Side-chain changes in a nanobody against Streptococcus cingulin

The site on this target, cingulin from Streptococcus, is mostly helical surface where hydrophobic side chains lie among acidic and polar ones. A binder has to cover the nonpolar patches without leaving the neighbouring polar groups stripped of water and unpaired. Every structure and outcome described here is computed, and none has been measured.

Target sequence: MGMNDSLEEKYKQDIMNIEKVEESLDFMRQDAFRKTDMMIEELLYYTRNQSSNELYPIIHQMNANVEEFNLYLINRIHRLQDEKEEITAKYRKELEQLEEERRKQKREENL

Starting nanobody: QVQLQESGGGLVQAGGSLRLSCAASGNIFGLHFMGWYRQAPGKEREFVAAIIGERITIYADSVKGRFTISRDNAKNTVYLQMNSLKPEDTAVYYCASGSLRYWGQGTQVTVSS

Modelled complex:
Amino acid sequence: MGMNDSLEEKYKQDIMNIEKVEESLDFMRQDAFRKTDMMIEELLYYTRNQSSNELYPIIHQMNANVEEFNLYLINRIHRLQDEKEEITAKYRKELEQLEEERRKQKREENL
Amino acid sequence: QVQLQESGGGLVQAGGSLRLSCAASGNIFGLHFMGWYRQAPGKEREFVAAIIGERITIYADSVKGRFTISRDNAKNTVYLQMNSLKPEDTAVYYCASGSLRYWGQGTQVTVSS
Repeated sequence: MGMNDSLEEKYKQDIMNIEKVEESLDFMRQDAFRKTDMMIEELLYYTRNQSSNELYPIIHQMNANVEEFNLYLINRIHRLQDEKEEITAKYRKELEQLEEERRKQKREENL
Repeated sequence: QVQLQESGGGLVQAGGSLRLSCAASGNIFGLHFMGWYRQAPGKEREFVAAIIGERITIYADSVKGRFTISRDNAKNTVYLQMNSLKPEDTAVYYCASGSLRYWGQGTQVTVSS
């Protein structure tokens, strides 16, 4: 395994690990909405013989909470996307360094 | 940052119909709960209708059976179909997110006798 293959393998692994976390956070986000909707549907069922006016503030607060949680998770996903960019930039820089060493070695061989 | 824009208001005769639209743009992640509110002159803003996700709808008692809320997520737009309009429905209609953090500028609905 050459140095380029080892570097590429580490890069691919690092990106894959981040993408697994992104997937997990997106699942948590969707799951929170689904669970909140299930609770709202249950609440609507239990209060079906009552005025909707008393129910609205409770449902509004439940949705405000899950929307806040969603914004938190979206921000974490954006940070992971930034980290992928940083890892990619580091990988490209390391490839440039290996190419530079190859050029230097070739020049020394021609002497 | 979310921007909400209402449209579709106007003048209509009692018994008539209007359809309001609320288009969302910007950082719209998490606009799961969208609601319509209204404010008549000299009155407090009151809840009209909300849609949560795709199918959960809630209506104020005063509009049940006459108003229908719906959404088109591909267009990031929420609609309020208003039928059998009455003079007491006259108000500025606002759309808002579930957090009440983001509001549109409002659209005037006037129902004449």

Residues are numbered sequentially along each chain, not by an antibody scheme. All changes are made in the nanobody, and each step is compared with the baseline, the best design up to that point.

Step 1. The change is F29L in CDR1, where the phenylalanine only grazes target N70 and L71. Predicted binding stays about level, and the baseline stands. The leucine rests against target I74, so one hydrophobic side chain seems able to stand in for another here.

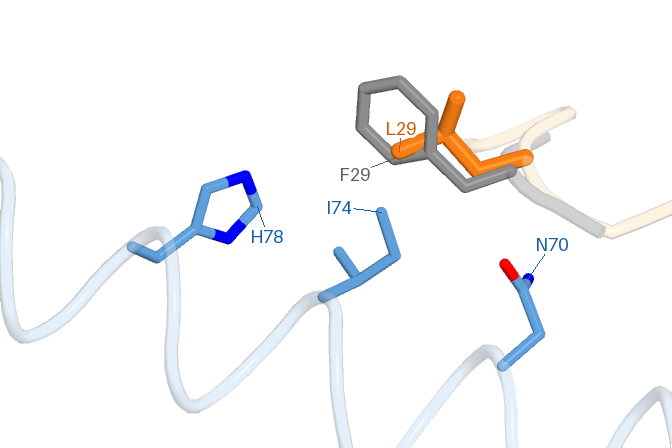
F29L beside target N70, I74 and H78, with the old side chain gray, the new one orange and target residues blue. Each close-up shows one of several predicted models, with close polar atoms joined by dashes; the text counts only contacts that most of the models share.

Step 2. G30I adds a branched side chain to a CDR1 position that hardly reaches target E67 and N70. Expected affinity is essentially unchanged, so the glycine stays. I30 packs against target E67 and L71, and nanobody S99 gains a hydrogen bond to E67. The cost of shielding a carboxylate or restricting the loop may offset these gains.

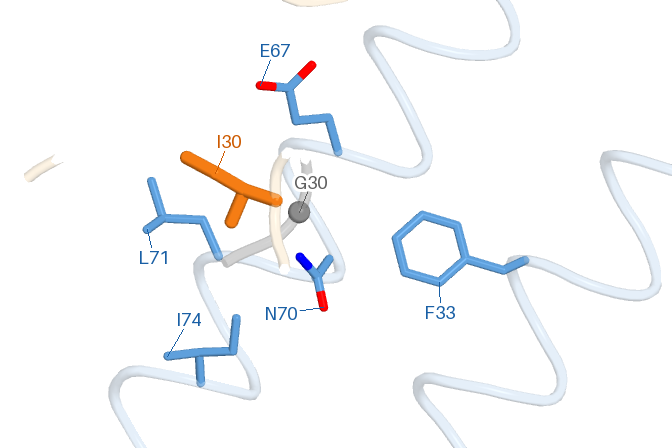
G30I with target F33, E67, N70, L71 and I74.

Step 3. H32L and I52V enter together. H32 in CDR1 lies against target F33 and D37 and hydrogen-bonds to the latter, while I52 in CDR2 contacts target I40 and N63. The pair is predicted to weaken binding severely and is discarded. No reliable pose emerges. Leucine cannot make the hydrogen bond and valine has less reach, but either or both could be responsible.

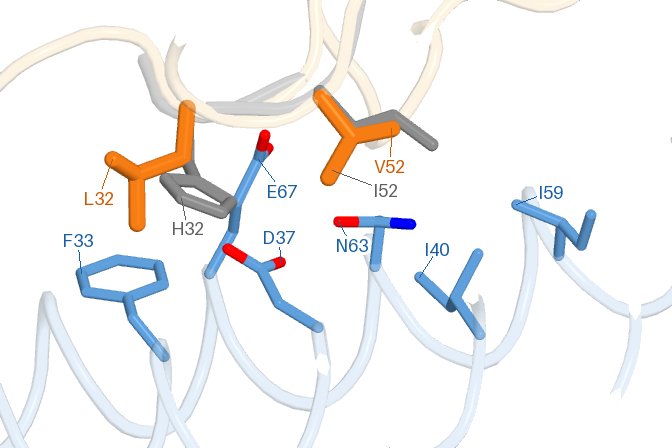
H32L and I52V laid onto the earlier pose, near target F33, D37, I40 and N63.

Step 4. F33Y adds a hydroxyl to a CDR1 ring that sits against target H60 and N63, at a position whose backbone hydrogen-bonds to target E67. This is predicted to strengthen binding, and Y33 joins the baseline. The tyrosine keeps the same contacts, and nanobody H32 gains a backbone hydrogen bond to E67. The hydroxyl has no evident partner, so the benefit may come from a subtle reseating of the loop.

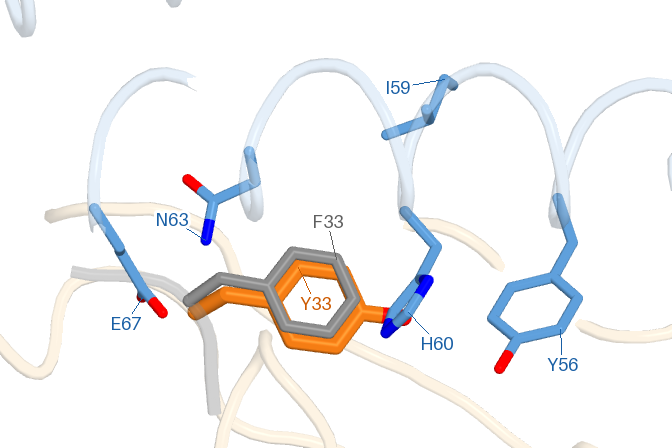
F33Y among target Y56, I59, H60, N63 and E67.

Step 5. Y33S is combined with I56R. Y33 contacts target H60, N63 and E67, and I56 in CDR2 lies across target D37, I40 and E41. Expected affinity falls sharply, and neither change is kept. The complex cannot be modelled with confidence. Arginine might seem suited to the acidic neighbours, but any benefit fails to show when the ring at 33 is also removed.

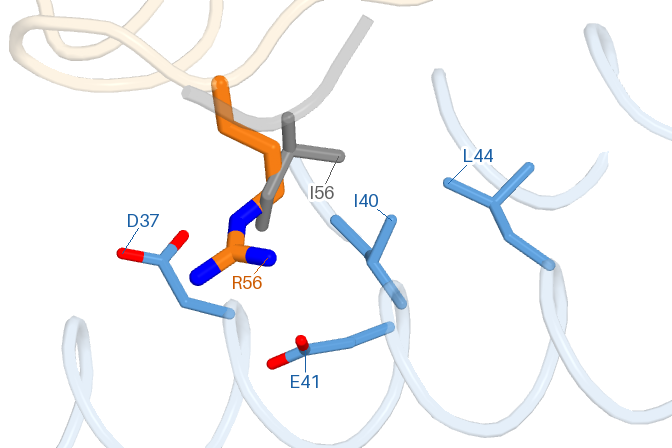
I56R near target D37, I40, E41 and L44.

Step 6. L100R replaces a CDR3 leucine that leans on target H60. The change is predicted to leave binding much as it is, and the baseline keeps leucine. Arginine preserves the packing and adds a hydrogen bond to H60, which probably does little more than replace bonds to water.

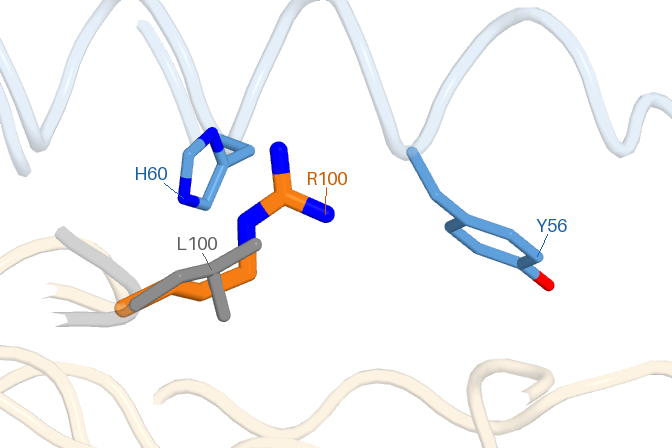
L100R beside target Y56 and H60.

Step 7. Y33N puts a small amide in place of the ring that packs against target H60 and N63. It is predicted to impair binding, so tyrosine remains. N33 hydrogen-bonds to target N63 and E67, and nanobody S99 now touches E67. However, position 33 leaves H60, and nanobody H32 loses its backbone bond to E67. The polar contacts apparently do not repay the loss of a broad ring.

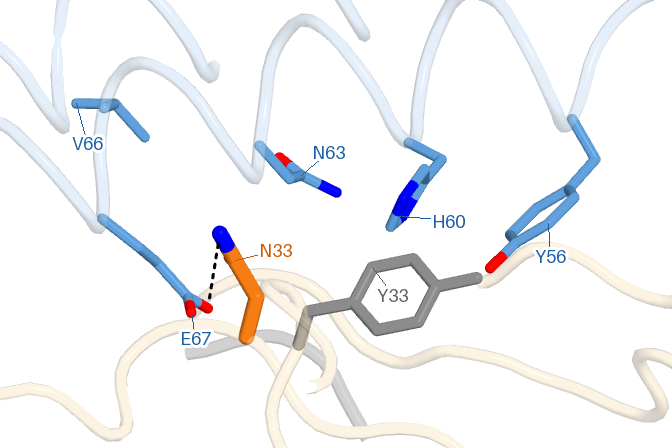
Y33N with target Y56, H60, N63, V66 and E67.

Step 8. The changes are L31F and I58F. L31 in CDR1 only brushes target E67, and I58 in CDR2 touches target L44 and I59. Together they are expected to enhance affinity, and both pass into the baseline. F31 has no lasting target contact, whereas F58 spreads over target L44, S52, L55, Y56 and I59. Nanobody R55 gains a salt bridge to target E41, although H32 gives up its packing on D37 and its backbone bond to E67, and Y33 moves off H60. Fuller coverage of the hydrophobic patch by F58 is the likeliest explanation, but neither change is tested alone.

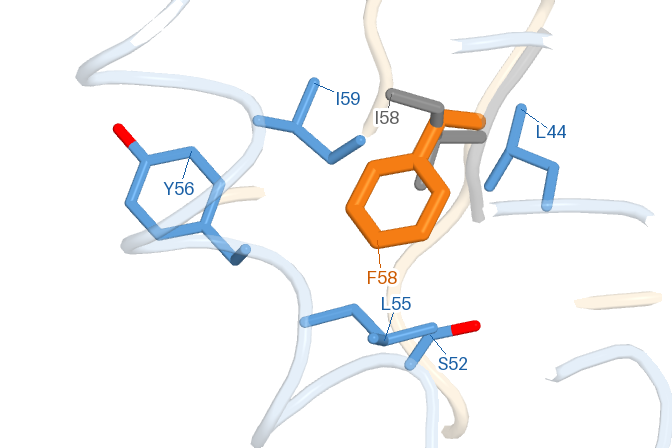
I58F against target L44, S52, L55, Y56 and I59.

Step 9. Y33H comes with I56F. In this baseline Y33 rests on target N63, and I56 on target D37 and E41. The combination is predicted to weaken binding greatly and is set aside. H33 hydrogen-bonds to target Y56 and packs against it, H60 and N63, while F56 extends to target I40 and L44. Other contacts appear too, but framework Y37 loses its hold on target Y56, and nanobody F58 leaves L44. The new rings may be displacing better contacts.

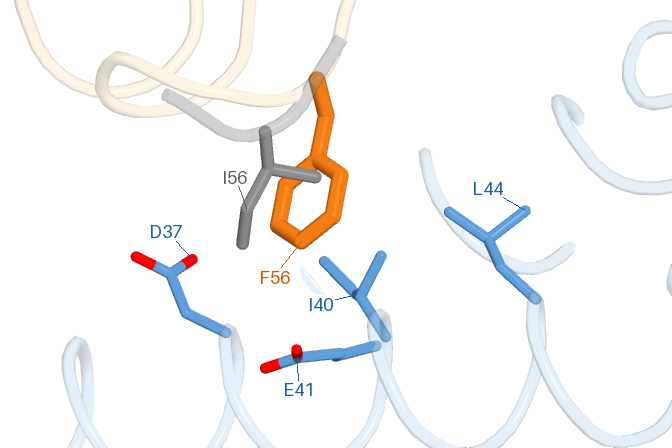
I56F beside target D37, I40, E41 and L44.

Step 10. F29Y and Y33F add a hydroxyl to one CDR1 ring and remove it from another. F29 now contacts target I74, and Y33 target N63. No appreciable shift in binding is predicted, and the baseline holds. Y29 stays on I74 and adds a backbone hydrogen bond to target N70. F33 contacts target H60 and N63, with a backbone bond to E67. The hydroxyl at 33 thus seems dispensable in this setting.

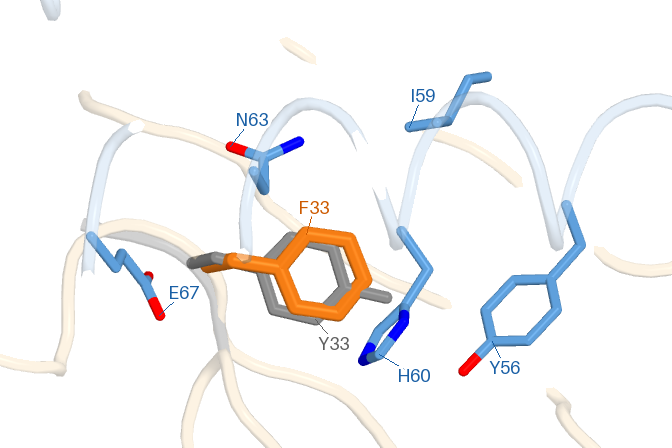
Y33F among target Y56, I59, H60, N63 and E67.

Step 11. H32N alters the histidine that packs against target F33 and hydrogen-bonds to target D37. This change alone is expected to reduce affinity drastically, and H32 is retained. The prediction settles on no dependable pose. Asparagine can also donate a hydrogen bond, which suggests that the histidine's ring or exact reach matters as well.

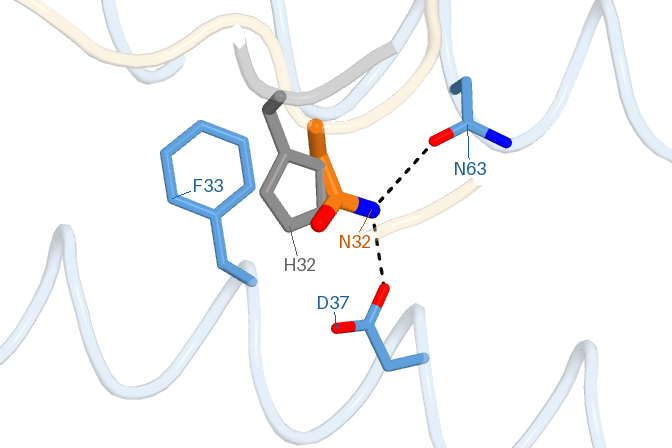
H32N near target F33, D37 and N63.

Step 12. I52S swaps the isoleucine touching target I40 and N63 for a small polar residue. Predicted binding is far weaker, and the baseline is unchanged. The variant has no trustworthy placement on the target. Serine probably leaves the nonpolar surface of I40 poorly covered.

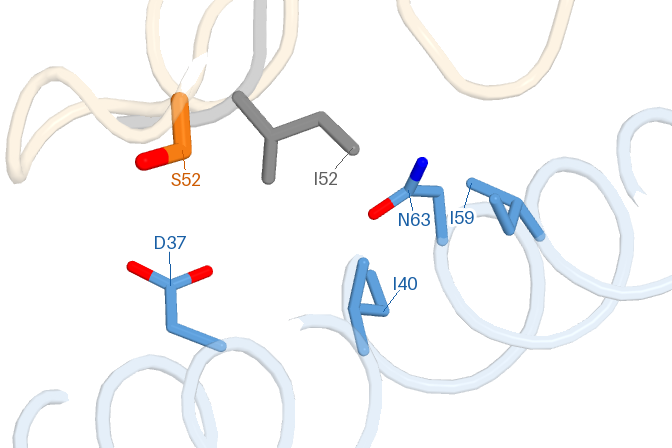
I52S with target D37, I40, I59 and N63.

Step 13. I52H offers target I40 and N63 a larger, polar ring in place of the same isoleucine. The change is predicted to impair binding heavily and is dropped. H52 packs on I40 and hydrogen-bonds to N63, while nanobody H32 and Y33 gain contacts around target F33 and D37. Meanwhile nanobody F58 loses target S52 and L55, and framework D61 its packing on target S51. Taken with the serine result, this suggests that position 52 needs a nonpolar side chain of closely fitting shape.

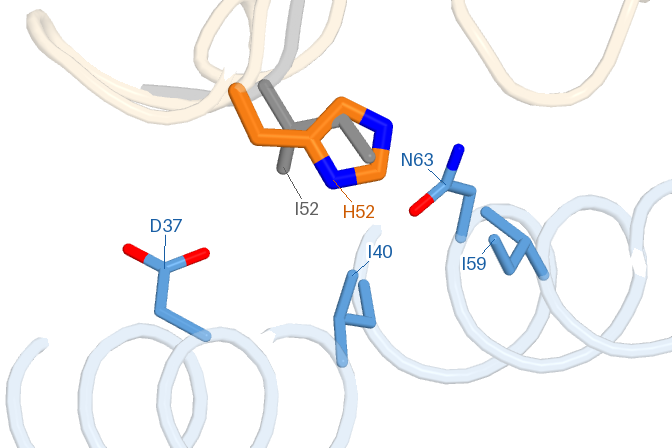
I52H with target D37, I40, I59 and N63.

Step 14. F29H is paired with F58G. F29 touches target I74, and F58 covers target L44, S52, L55, Y56 and I59. A large loss of affinity is expected, so both phenylalanines stay. H29 keeps I74 and adds a backbone bond to target N70, but G58 scarcely reaches Y56. Framework Y37 also detaches from Y56, and nanobody I52 from target N63. Uncovering the hydrophobic patch is the more plausible cause, though the changes are not separated.

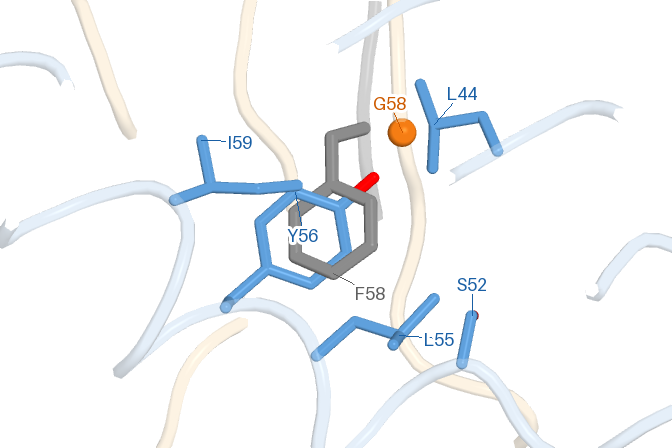
F58G near target L44, S52, L55, Y56 and I59.

Step 15. Y33F now accompanies R101S. Y33 lies on target N63, and R101 in CDR3 makes only glancing contact with target L71. Binding is predicted to be about the same, and neither change is adopted. F33 packs against H60 and N63, nanobody I52 slips off N63, and S101 has no persistent partner. The arginine appears to contribute little.

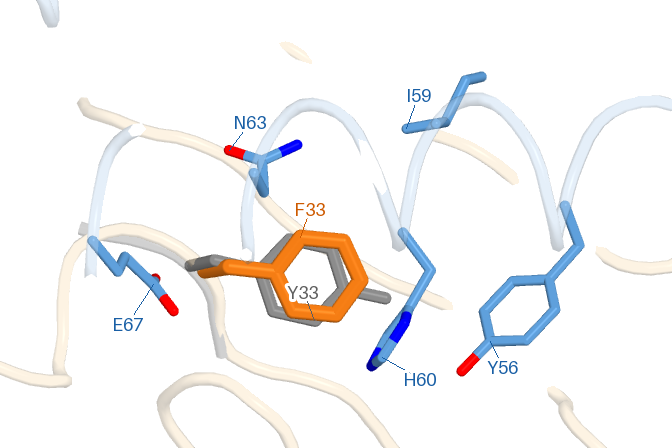
Y33F with target Y56, I59, H60, N63 and E67.

Step 16. The changes are Y33R, at the ring touching target N63, and S97T, at a CDR3 position with no stable target contact. They are predicted to weaken binding substantially and are not carried forward. R33 forms a salt bridge with target D37 and hydrogen-bonds to N63, while T97 stays clear of the target. Nanobody H32 loses target F33, and framework Y37 loses target Y56. The salt bridge may pull the nanobody away from these aromatic contacts, although the threonine could also disturb its own loop.

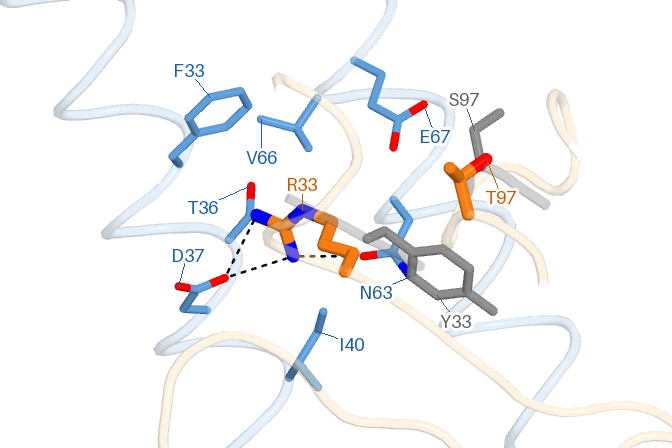
Y33R and S97T with target F33, D37, I40, N63 and E67.

Step 17. Y33N and F58T replace the ring on target N63 and the ring on the patch around target L55 and I59. Expected affinity drops steeply, and the baseline stands. No convincing complex is obtained. Y33N is already unfavourable alone in step 7, and threonine likely adds to the loss by covering too little of the patch.

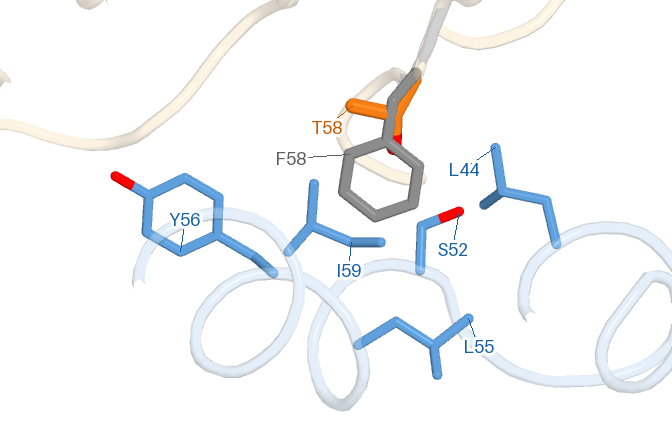
F58T laid onto the earlier pose, near target L44, S52, L55, Y56 and I59.

Step 18. Y33W is made with R101Q. Y33 contacts target N63, and R101 just skims target L71. This pair is predicted to improve binding and becomes the baseline. W33 spans target Y56, I59, H60 and N63, with a backbone hydrogen bond to E67, and nanobody H32 now packs against E67. Q101 has no lasting contact. The nanobody's I52 loses target N63, R55 its salt bridge to E41, and S99 its backbone bond to E67. The broader ring probably outweighs these losses, though a contribution from R101Q cannot be excluded.

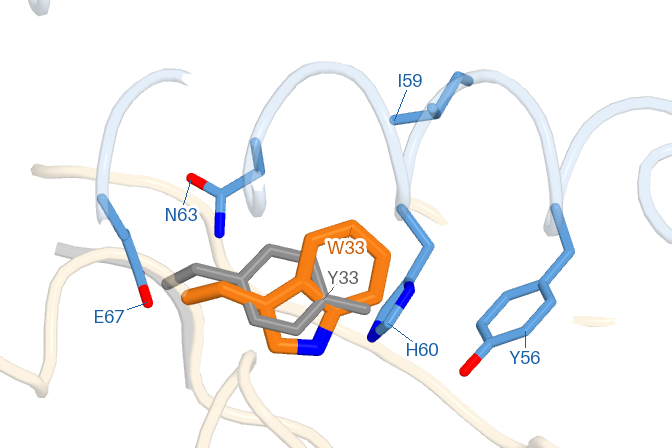
Y33W against target Y56, I59, H60, N63 and E67.

The best design overall is that of step 18, which differs from the start by L31F, F33W, I58F and R101Q. It is predicted to bind far more strongly than the starting nanobody, and its modelled interface is of moderate confidence.

Final nanobody: QVQLQESGGGLVQAGGSLRLSCAASGNIFGFHWMGWYRQAPGKEREFVAAIIGERITFYADSVKGRFTISRDNAKNTVYLQMNSLKPEDTAVYYCASGSLQYWGQGTQVTVSS

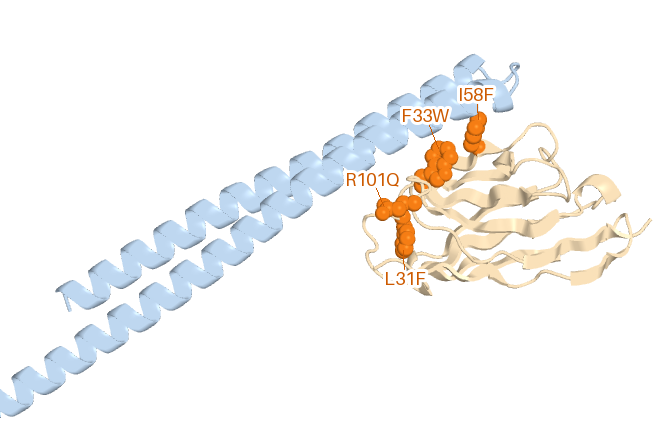
The final complex, with the target pale blue, the nanobody pale orange and side chains that differ from the start shown as orange spheres.

For this target, the predictions favor broad aromatic side chains at nanobody positions 33 and 58. Tryptophan at 33 covers target Y56, I59, H60 and N63, and phenylalanine at 58 covers the adjoining patch that includes L44 and L55. They also favor keeping histidine at 32, against target F33 and D37, and isoleucine at 52, against target I40. Framework Y37 and F47 support the interface at target Y56, and D61 and K64 supply hydrogen bonds at target S51 and S52. Nanobody positions 29, 30, 100 and 101 appear more tolerant. Isoleucine is the cautious choice at 56, although its replacements are tested only alongside other changes.

The predictions argue against small or charged residues at 33, small ones at 58, and polar ones at 52. They also warn against trading well-fitted packing for an extra hydrogen bond or salt bridge, especially when framework Y37 loses its hold on target Y56.